# Nanobody mutations against a Streptomyces DUF6299 domain-containing protein

Target sequence: MTSALAAAALLTLAAAPAAQAGTVPAAGGSVTVDPAGRIAPDGTVTLTGTYRCDAASGPVYVTSSVSRDAGSVRHGIGGTPAVCDGLDHPWANSGRPSGGSAPAGPASGPARVEATLMELRPLGGLPLPAFHARQTRTVTLVRG

Starting nanobody, numbered sequentially along the chain: EVQLVESGGGLVQAGGSLRLSCVASGIIISLDYLAWYRQPPGNERDWVATIVFNIKFYADSVKGRFTVSRDNAKNTLYLQMNSLEPEDTATYYCWDKDNDIWGQGTLVTVSS

Predicted structure:
């Protein structure tokens, strides 16, 4: 008389955080942009947010850009290597939109920001982009 | 009409430098993917360098010698070529992946 007790009691609970405004999850990740960014007196823009990505076959980056509005010139702001372990991580990108000359990008106040999770997949030695996530948001740039 | 126009090619001695420019008209150049390719005489087009947002990538044969950059306010992609070798002789093309447009090319000849 032998009873095999199958204890299949504990399912792991994955607490799925609610998606915030403007988050568009894609295959293998998410990225968000914080509603406030910083613009220094020299024109340096700092953007921040959160990301999550799953394992990837090539290097993954958090990319960001800023523009005054849709249809105006987009200026790249940094590009930070991502850790793709399925966990949430902060990101911060800093850069000057106008390469050291007089400011041609946005000033303080509202600005259009786009952030992506971008994998660069090697294909025959060519780095080809694959976008895991993207968010576009109006961000308030605060001086100081 | 949408165009990419390369310039800055020419004849240079080995060890010299050139800066190539690629000016777009009719579009604002993409932040997502801009590239330089080259076609050596009698050969196929080879990848040289890519800029994606602010992230730069190079073929092994040019790493440390070439620098890709852009100035979006001027709608221009650049390739700074230093320490040129005769094997760098080629017609150089810029490519905008998002619009799938190539320039006409600019010839670089490196003499030994």

Every structure and effect described here is computed rather than measured.

## Step 1: F53->Y and K97->R

Together, F53->Y and K97->R make the nanobody a much better predicted binder. In CDR2, Y53 keeps the phenylalanine's contact with target T63, reaches target F131 and hydrogen-bonds to target E114, presumably through its added hydroxyl. In CDR3, R97 lies against target L128, whereas lysine met target P129. Binder I55 also picks up target M118. The new hydrogen bond is a plausible source of the gain, though either mutation could contribute. Both enter the working design.

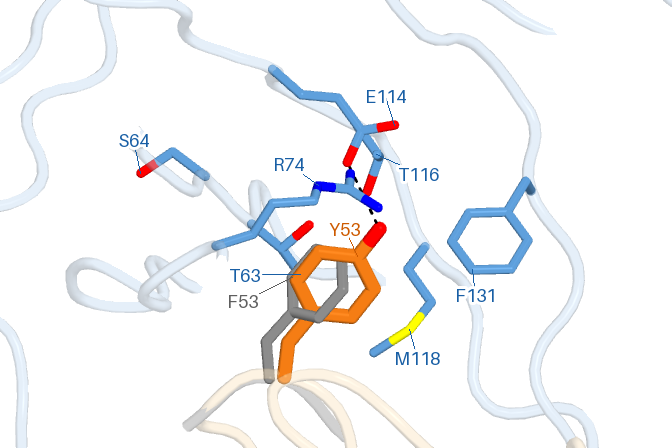
F53->Y near target T63, E114 and F131, with the old side chain gray, the new one orange and target residues blue. The close-ups each come from a single predicted structure, whose polar contacts are dashed; only those that persist from model to model count as bonds in the text.

## Step 2: F57->A and D100->G

Adding F57->A and D100->G should make binding much tighter. Trimming CDR2 position 57 gives up target L120 but keeps target P127. CDR3 position 100 has no lasting contact as either aspartate or glycine. The contacts do not explain the gain, although relief of crowding or removal of a charge might. Both mutations join the working design.

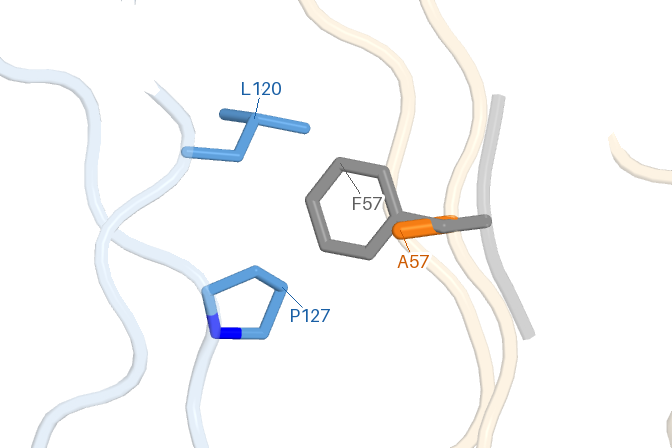
F57->A beside target L120 and P127.

## Step 3: V52->I and Y53->F

The short version for V52->I with Y53->F: likely much worse binding. The larger I52 in CDR2 adds target P129 to its contact with M118, but F53 loses target E114 and F131, keeping only T63. Binder L31 also parts from target S65, and binder Y33 no longer rests against target P127. Extra bulk at 52 apparently cannot offset these losses. The working design is unchanged.

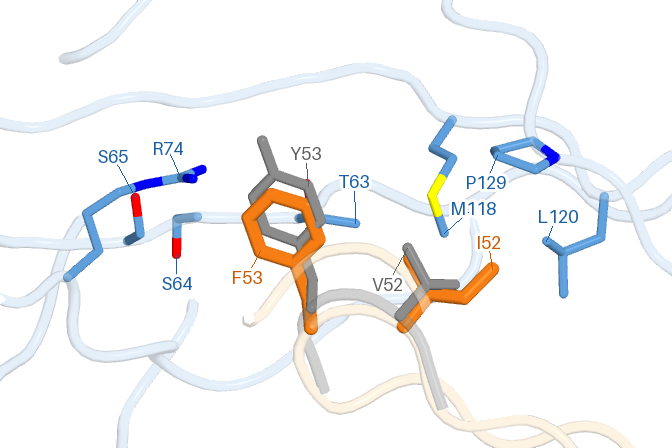
V52->I and Y53->F near target T63, M118 and P129.

## Step 4: S30->E and Y33->W

There is reason to expect that S30->E with Y33->W, both in CDR1, makes binding much weaker. Binder S30 hydrogen-bonds to the backbone of target R74, and glutamate trades this for a salt bridge. W33 keeps target P129 but loses tyrosine's packing and backbone hydrogen bond at target P127. Binder Y53 and N54 lose their hydrogen bonds too, suggesting that the disturbance spreads into CDR2. Neither mutation is kept.

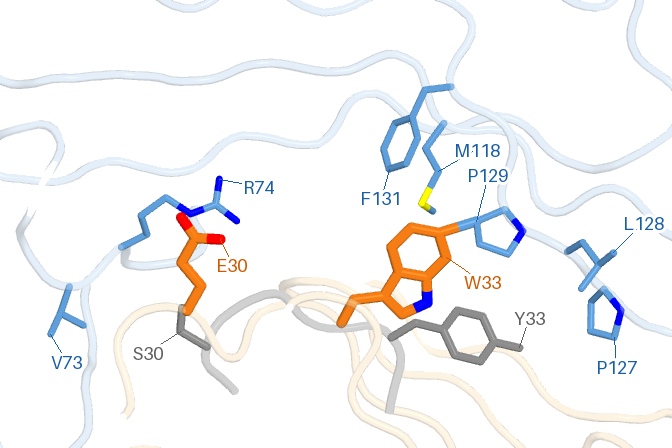
S30->E and Y33->W near target R74, P127 and P129.

## Step 5: T50->A and Y53->F

With T50->A and Y53->F, predicted affinity falls sharply. CDR2 position 50 only grazes target P127 either way. F53 contacts target T63, M118 and F131 but has no hydroxyl to offer E114. Binder D32 gains a salt bridge and V52 gains packing, while S30 loses its hydrogen bond and L31 leaves target S65. As in step 3, the result points to the hydroxyl at 53 without isolating it. The pair is set aside.

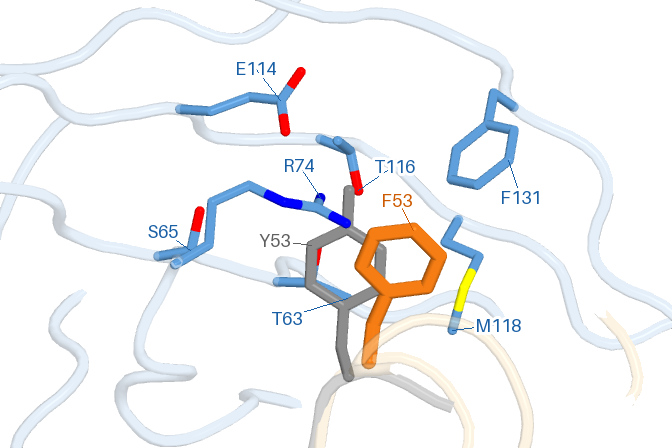
Y53->F near target T63, E114, M118 and F131.

## Step 6: S30->Q and N54->Y

The mutations S30->Q and N54->Y make the nanobody a much worse predicted binder. Q30 merely brushes target R74. In CDR2, Y54 still rests against target G76 but loses asparagine's hydrogen bond to its backbone. The binder's L31 contact with target S65 and Y53 bond to target E114 also disappear. Short polar side chains may fit this target loop better. The working design stays.

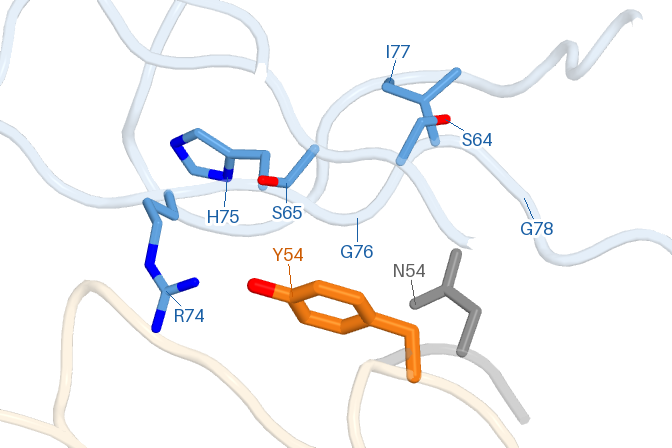
N54->Y beside target H75, G76 and I77.

## Step 7: S30->A and N54->H

Introducing S30->A and N54->H should make binding much weaker. H54 preserves both of asparagine's interactions with target G76. A30, lacking a hydroxyl, loses the bond to the backbone of target R74, and neighboring binder L31 lets go of target S65 and R74. This suggests that serine helps seat CDR1, though histidine may carry its own cost. Neither is retained.

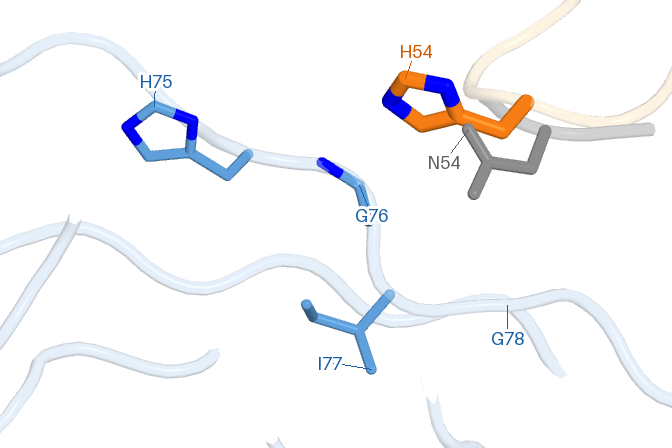
N54->H beside target H75, G76 and G78.

## Step 8: I28->K and L31->G

For I28->K with L31->G, the likely result is much worse binding. CDR1 position 28 makes no consistent contact before or after. Glycine removes the leucine side chain that lay against target S65 and R74, the binder settles in a different position, and its S30 loses the backbone hydrogen bond. Leucine may brace this loop, which glycine would make more flexible. The working design stands.

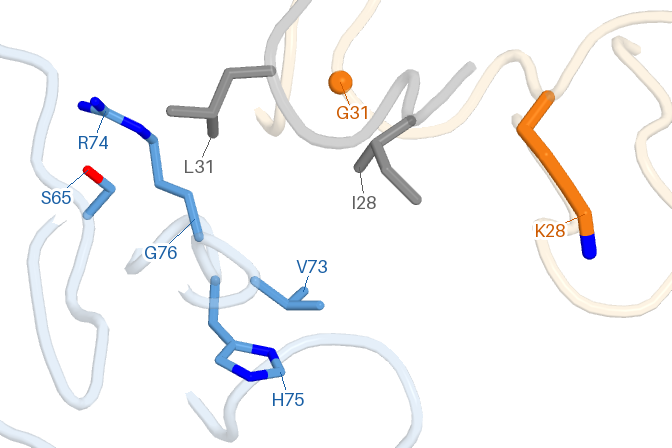
I28->K and L31->G near target S65 and R74.

## Step 9: S30->D and Y33->K

There is reason to expect far weaker binding from S30->D with Y33->K. D30 swaps the backbone hydrogen bond for a salt bridge with target R74. K33 loses hold of target P127 and P129, plausibly because a flexible, charged chain matches proline rings poorly. Binder Y53 gains target T116, but binder L31 loses target S65. As in step 4, a salt bridge does not rescue the pair, which is dropped.

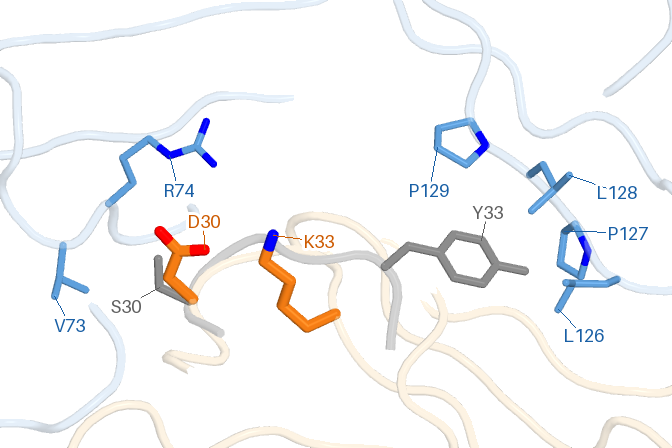
S30->D and Y33->K near target R74, P127 and P129.

## Step 10: V52->F and Y53->N

The V52->F, Y53->N variant's predicted affinity decreases greatly. F52 spreads across target M118, P129 and F131. N53 abandons tyrosine's partners and bonds to the backbone of target S64. The binder shifts, its N54 moving from target G76 to G78 and its I55 leaving target M118. A large ring at 52 may be a poor substitute for one at 53. The working design keeps V52 and Y53.

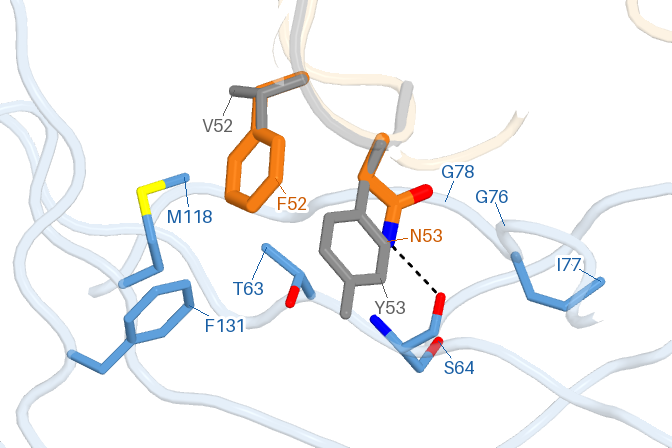
V52->F and Y53->N near target S64, M118 and F131, with the old binder laid onto the new pose.

## Step 11: Y53->W and N54->S

Combining Y53->W and N54->S makes the nanobody a far poorer predicted binder. The variant cannot be placed reliably on the target, so its contacts offer no explanation. Tryptophan may be too bulky for the site by target T63 and E114, or serine too short to reach target G76, but both ideas are conjecture. Neither mutation goes forward.

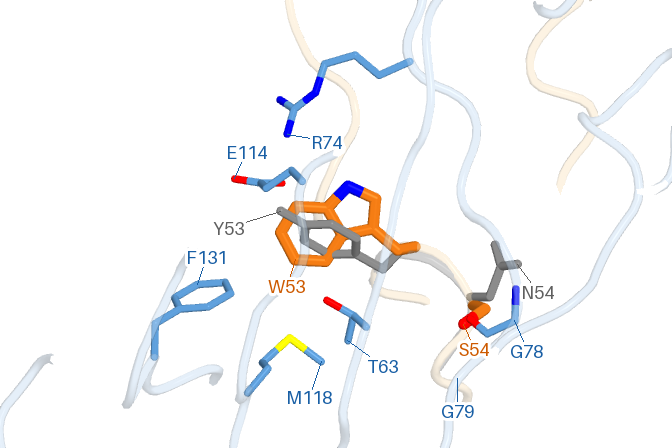
Y53->W and N54->S near target T63, G78 and E114, with the variant laid onto the earlier design's pose.

## Step 12: T50->L and Y53->L

Adding T50->L and Y53->L should weaken binding greatly. L50 makes fuller contact with target P127, yet binder Y33 stops packing there, perhaps displaced. L53 retains target T63 but loses F131 and E114, and binder L31 slips off target S65. Hydrophobicity alone seems insufficient at 53. The working design is unchanged.

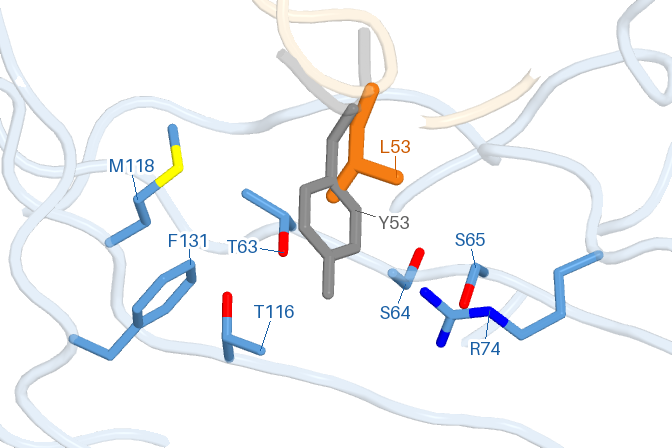
Y53->L near target T63, M118 and F131.

## Step 13: L31->K and Y33->S

The short version for L31->K with Y33->S: likely far worse binding. K31 loses target S65 and puts a positive charge against the positive target R74. S33 has a hydroxyl but not tyrosine's reach, so it loses target P127 and only skims P129. Binder S30 loses its hydrogen bond, and new contacts from binder V52, Y53 and N72 apparently do not compensate. Both mutations are discarded.

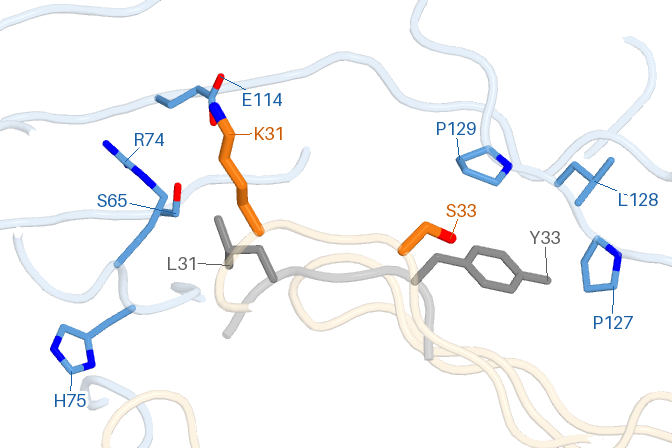
L31->K and Y33->S near target S65, R74, P127 and P129.

## Step 14: L31->H and A57->K

There is reason to expect that L31->H with A57->K makes binding much weaker. H31 keeps target R74 but loses S65. K57 reaches target Y61 and L120 as well as P127, and hydrogen-bonds to Y61, while binder V52 gains target L120. These added contacts do not account for the decline. Losing leucine may matter, or, in line with step 2, position 57 may favor a small residue. The working design keeps L31 and A57.

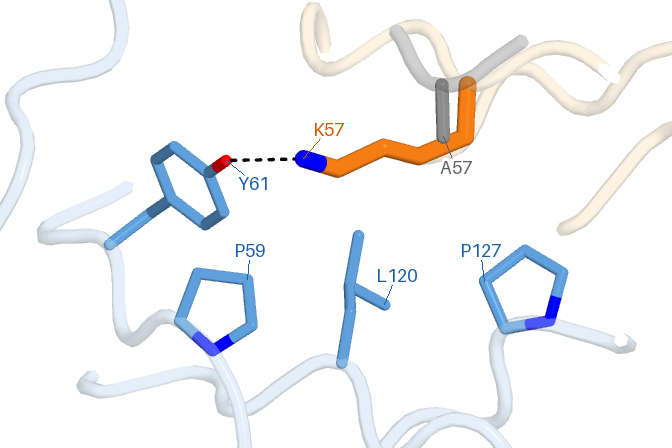
A57->K beside target Y61, L120 and P127.

## Step 15: Y33->L and N54->D

With Y33->L and N54->D, predicted affinity drops steeply. L33 still meets target P129 but loses both interactions with P127. D54 moves its packing and backbone hydrogen bond from target G76 to G78. Aspartate resembles asparagine in shape but cannot donate a side-chain hydrogen bond, which may explain the move. Neither is adopted.

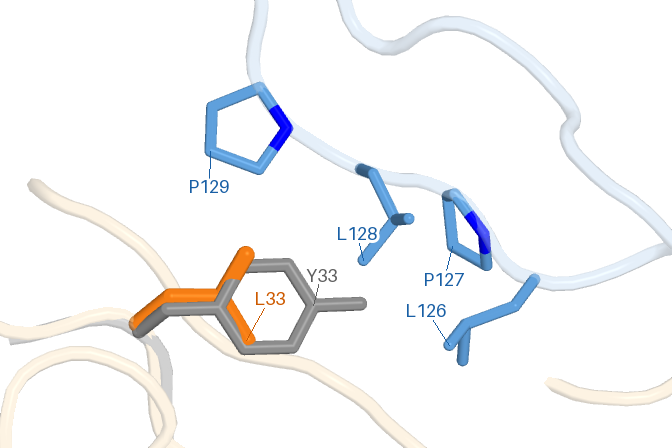
Y33->L beside target P127 and P129.

## Step 16: S30->E and Y33->F

The pair S30->E and Y33->F makes the nanobody a much worse predicted binder. The binder sits differently, and its E30 leaves target R74 to graze G76 and S98. F33 keeps target P129 but loses P127, suggesting that tyrosine's hydroxyl secures the ring there. Binder L31 loses target S65, and binder Y53 loses target E114 and F131. The working design stays.

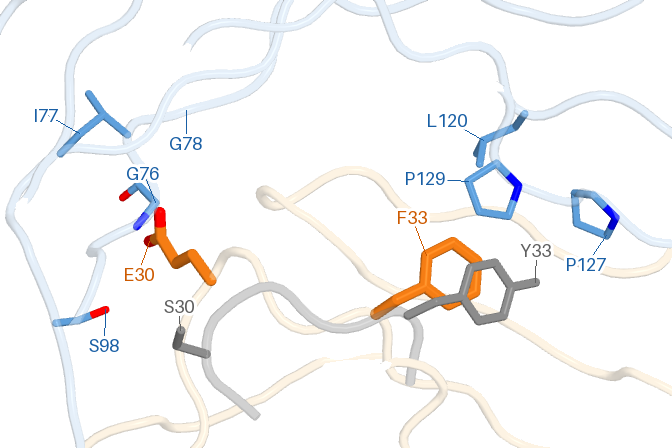
S30->E and Y33->F near target G76, S98, P127 and P129.

## Step 17: L31->T and Y33->Q

Introducing L31->T and Y33->Q should make binding far weaker. The shorter T31 holds target R74 without S65. Q33 holds target P129 without P127, so a polar group lacking tyrosine's ring seems inadequate too. Neither mutation is carried forward.

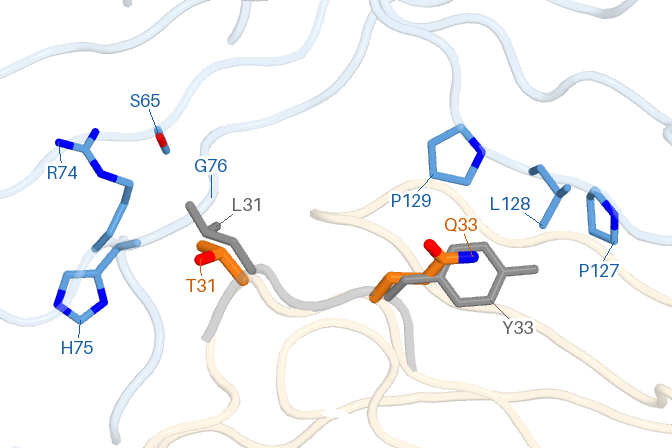
L31->T and Y33->Q near target S65, R74, P127 and P129.

## The design with F53->Y, F57->A, K97->R and D100->G

The best design overall comes from step 2. It is predicted to bind far better than the starting nanobody, with a confidently modelled interface.

Final sequence: EVQLVESGGGLVQAGGSLRLSCVASGIIISLDYLAWYRQPPGNERDWVATIVYNIKAYADSVKGRFTVSRDNAKNTLYLQMNSLEPEDTATYYCWDRDNGIWGQGTLVTVSS

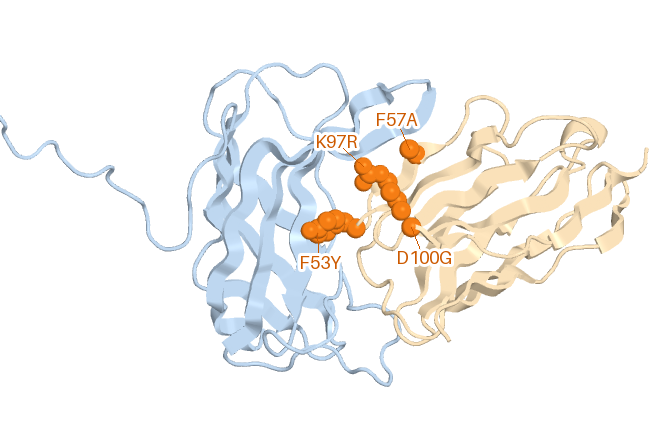
The final complex, with the target pale blue, the binder pale orange and side chains that differ from the start as orange spheres.

## What this target wants from a binder

Because mutations came in pairs, preferences at individual positions are inferences. The predictions most consistently favor two binder tyrosines, each combining packing with a hydrogen bond. Y33 covers target P127 and P129 and bonds to the P127 backbone, while Y53 spans target T63 and F131 and bonds to E114. Every replacement tried loses the corresponding bond or a reliable placement.

Along the target's R74 to G76 loop, the predictions favor the binder's short, polar S30 and N54 for backbone hydrogen bonds, with the nonpolar L31 bridging to target S65. Binder V52 and I55 provide modest hydrophobic bulk at target M118, and framework W47, never varied, covers target L126 and P127. Binder A57 by target P127, R97 by target L128 and the noncontacting G100 accompany the predicted gains.

The predictions argue against replacing either tyrosine, enlarging binder positions 52 or 57, or trading S30's backbone bond for a salt bridge. Extra contacts do not appear to repay the loss of these well-placed interactions.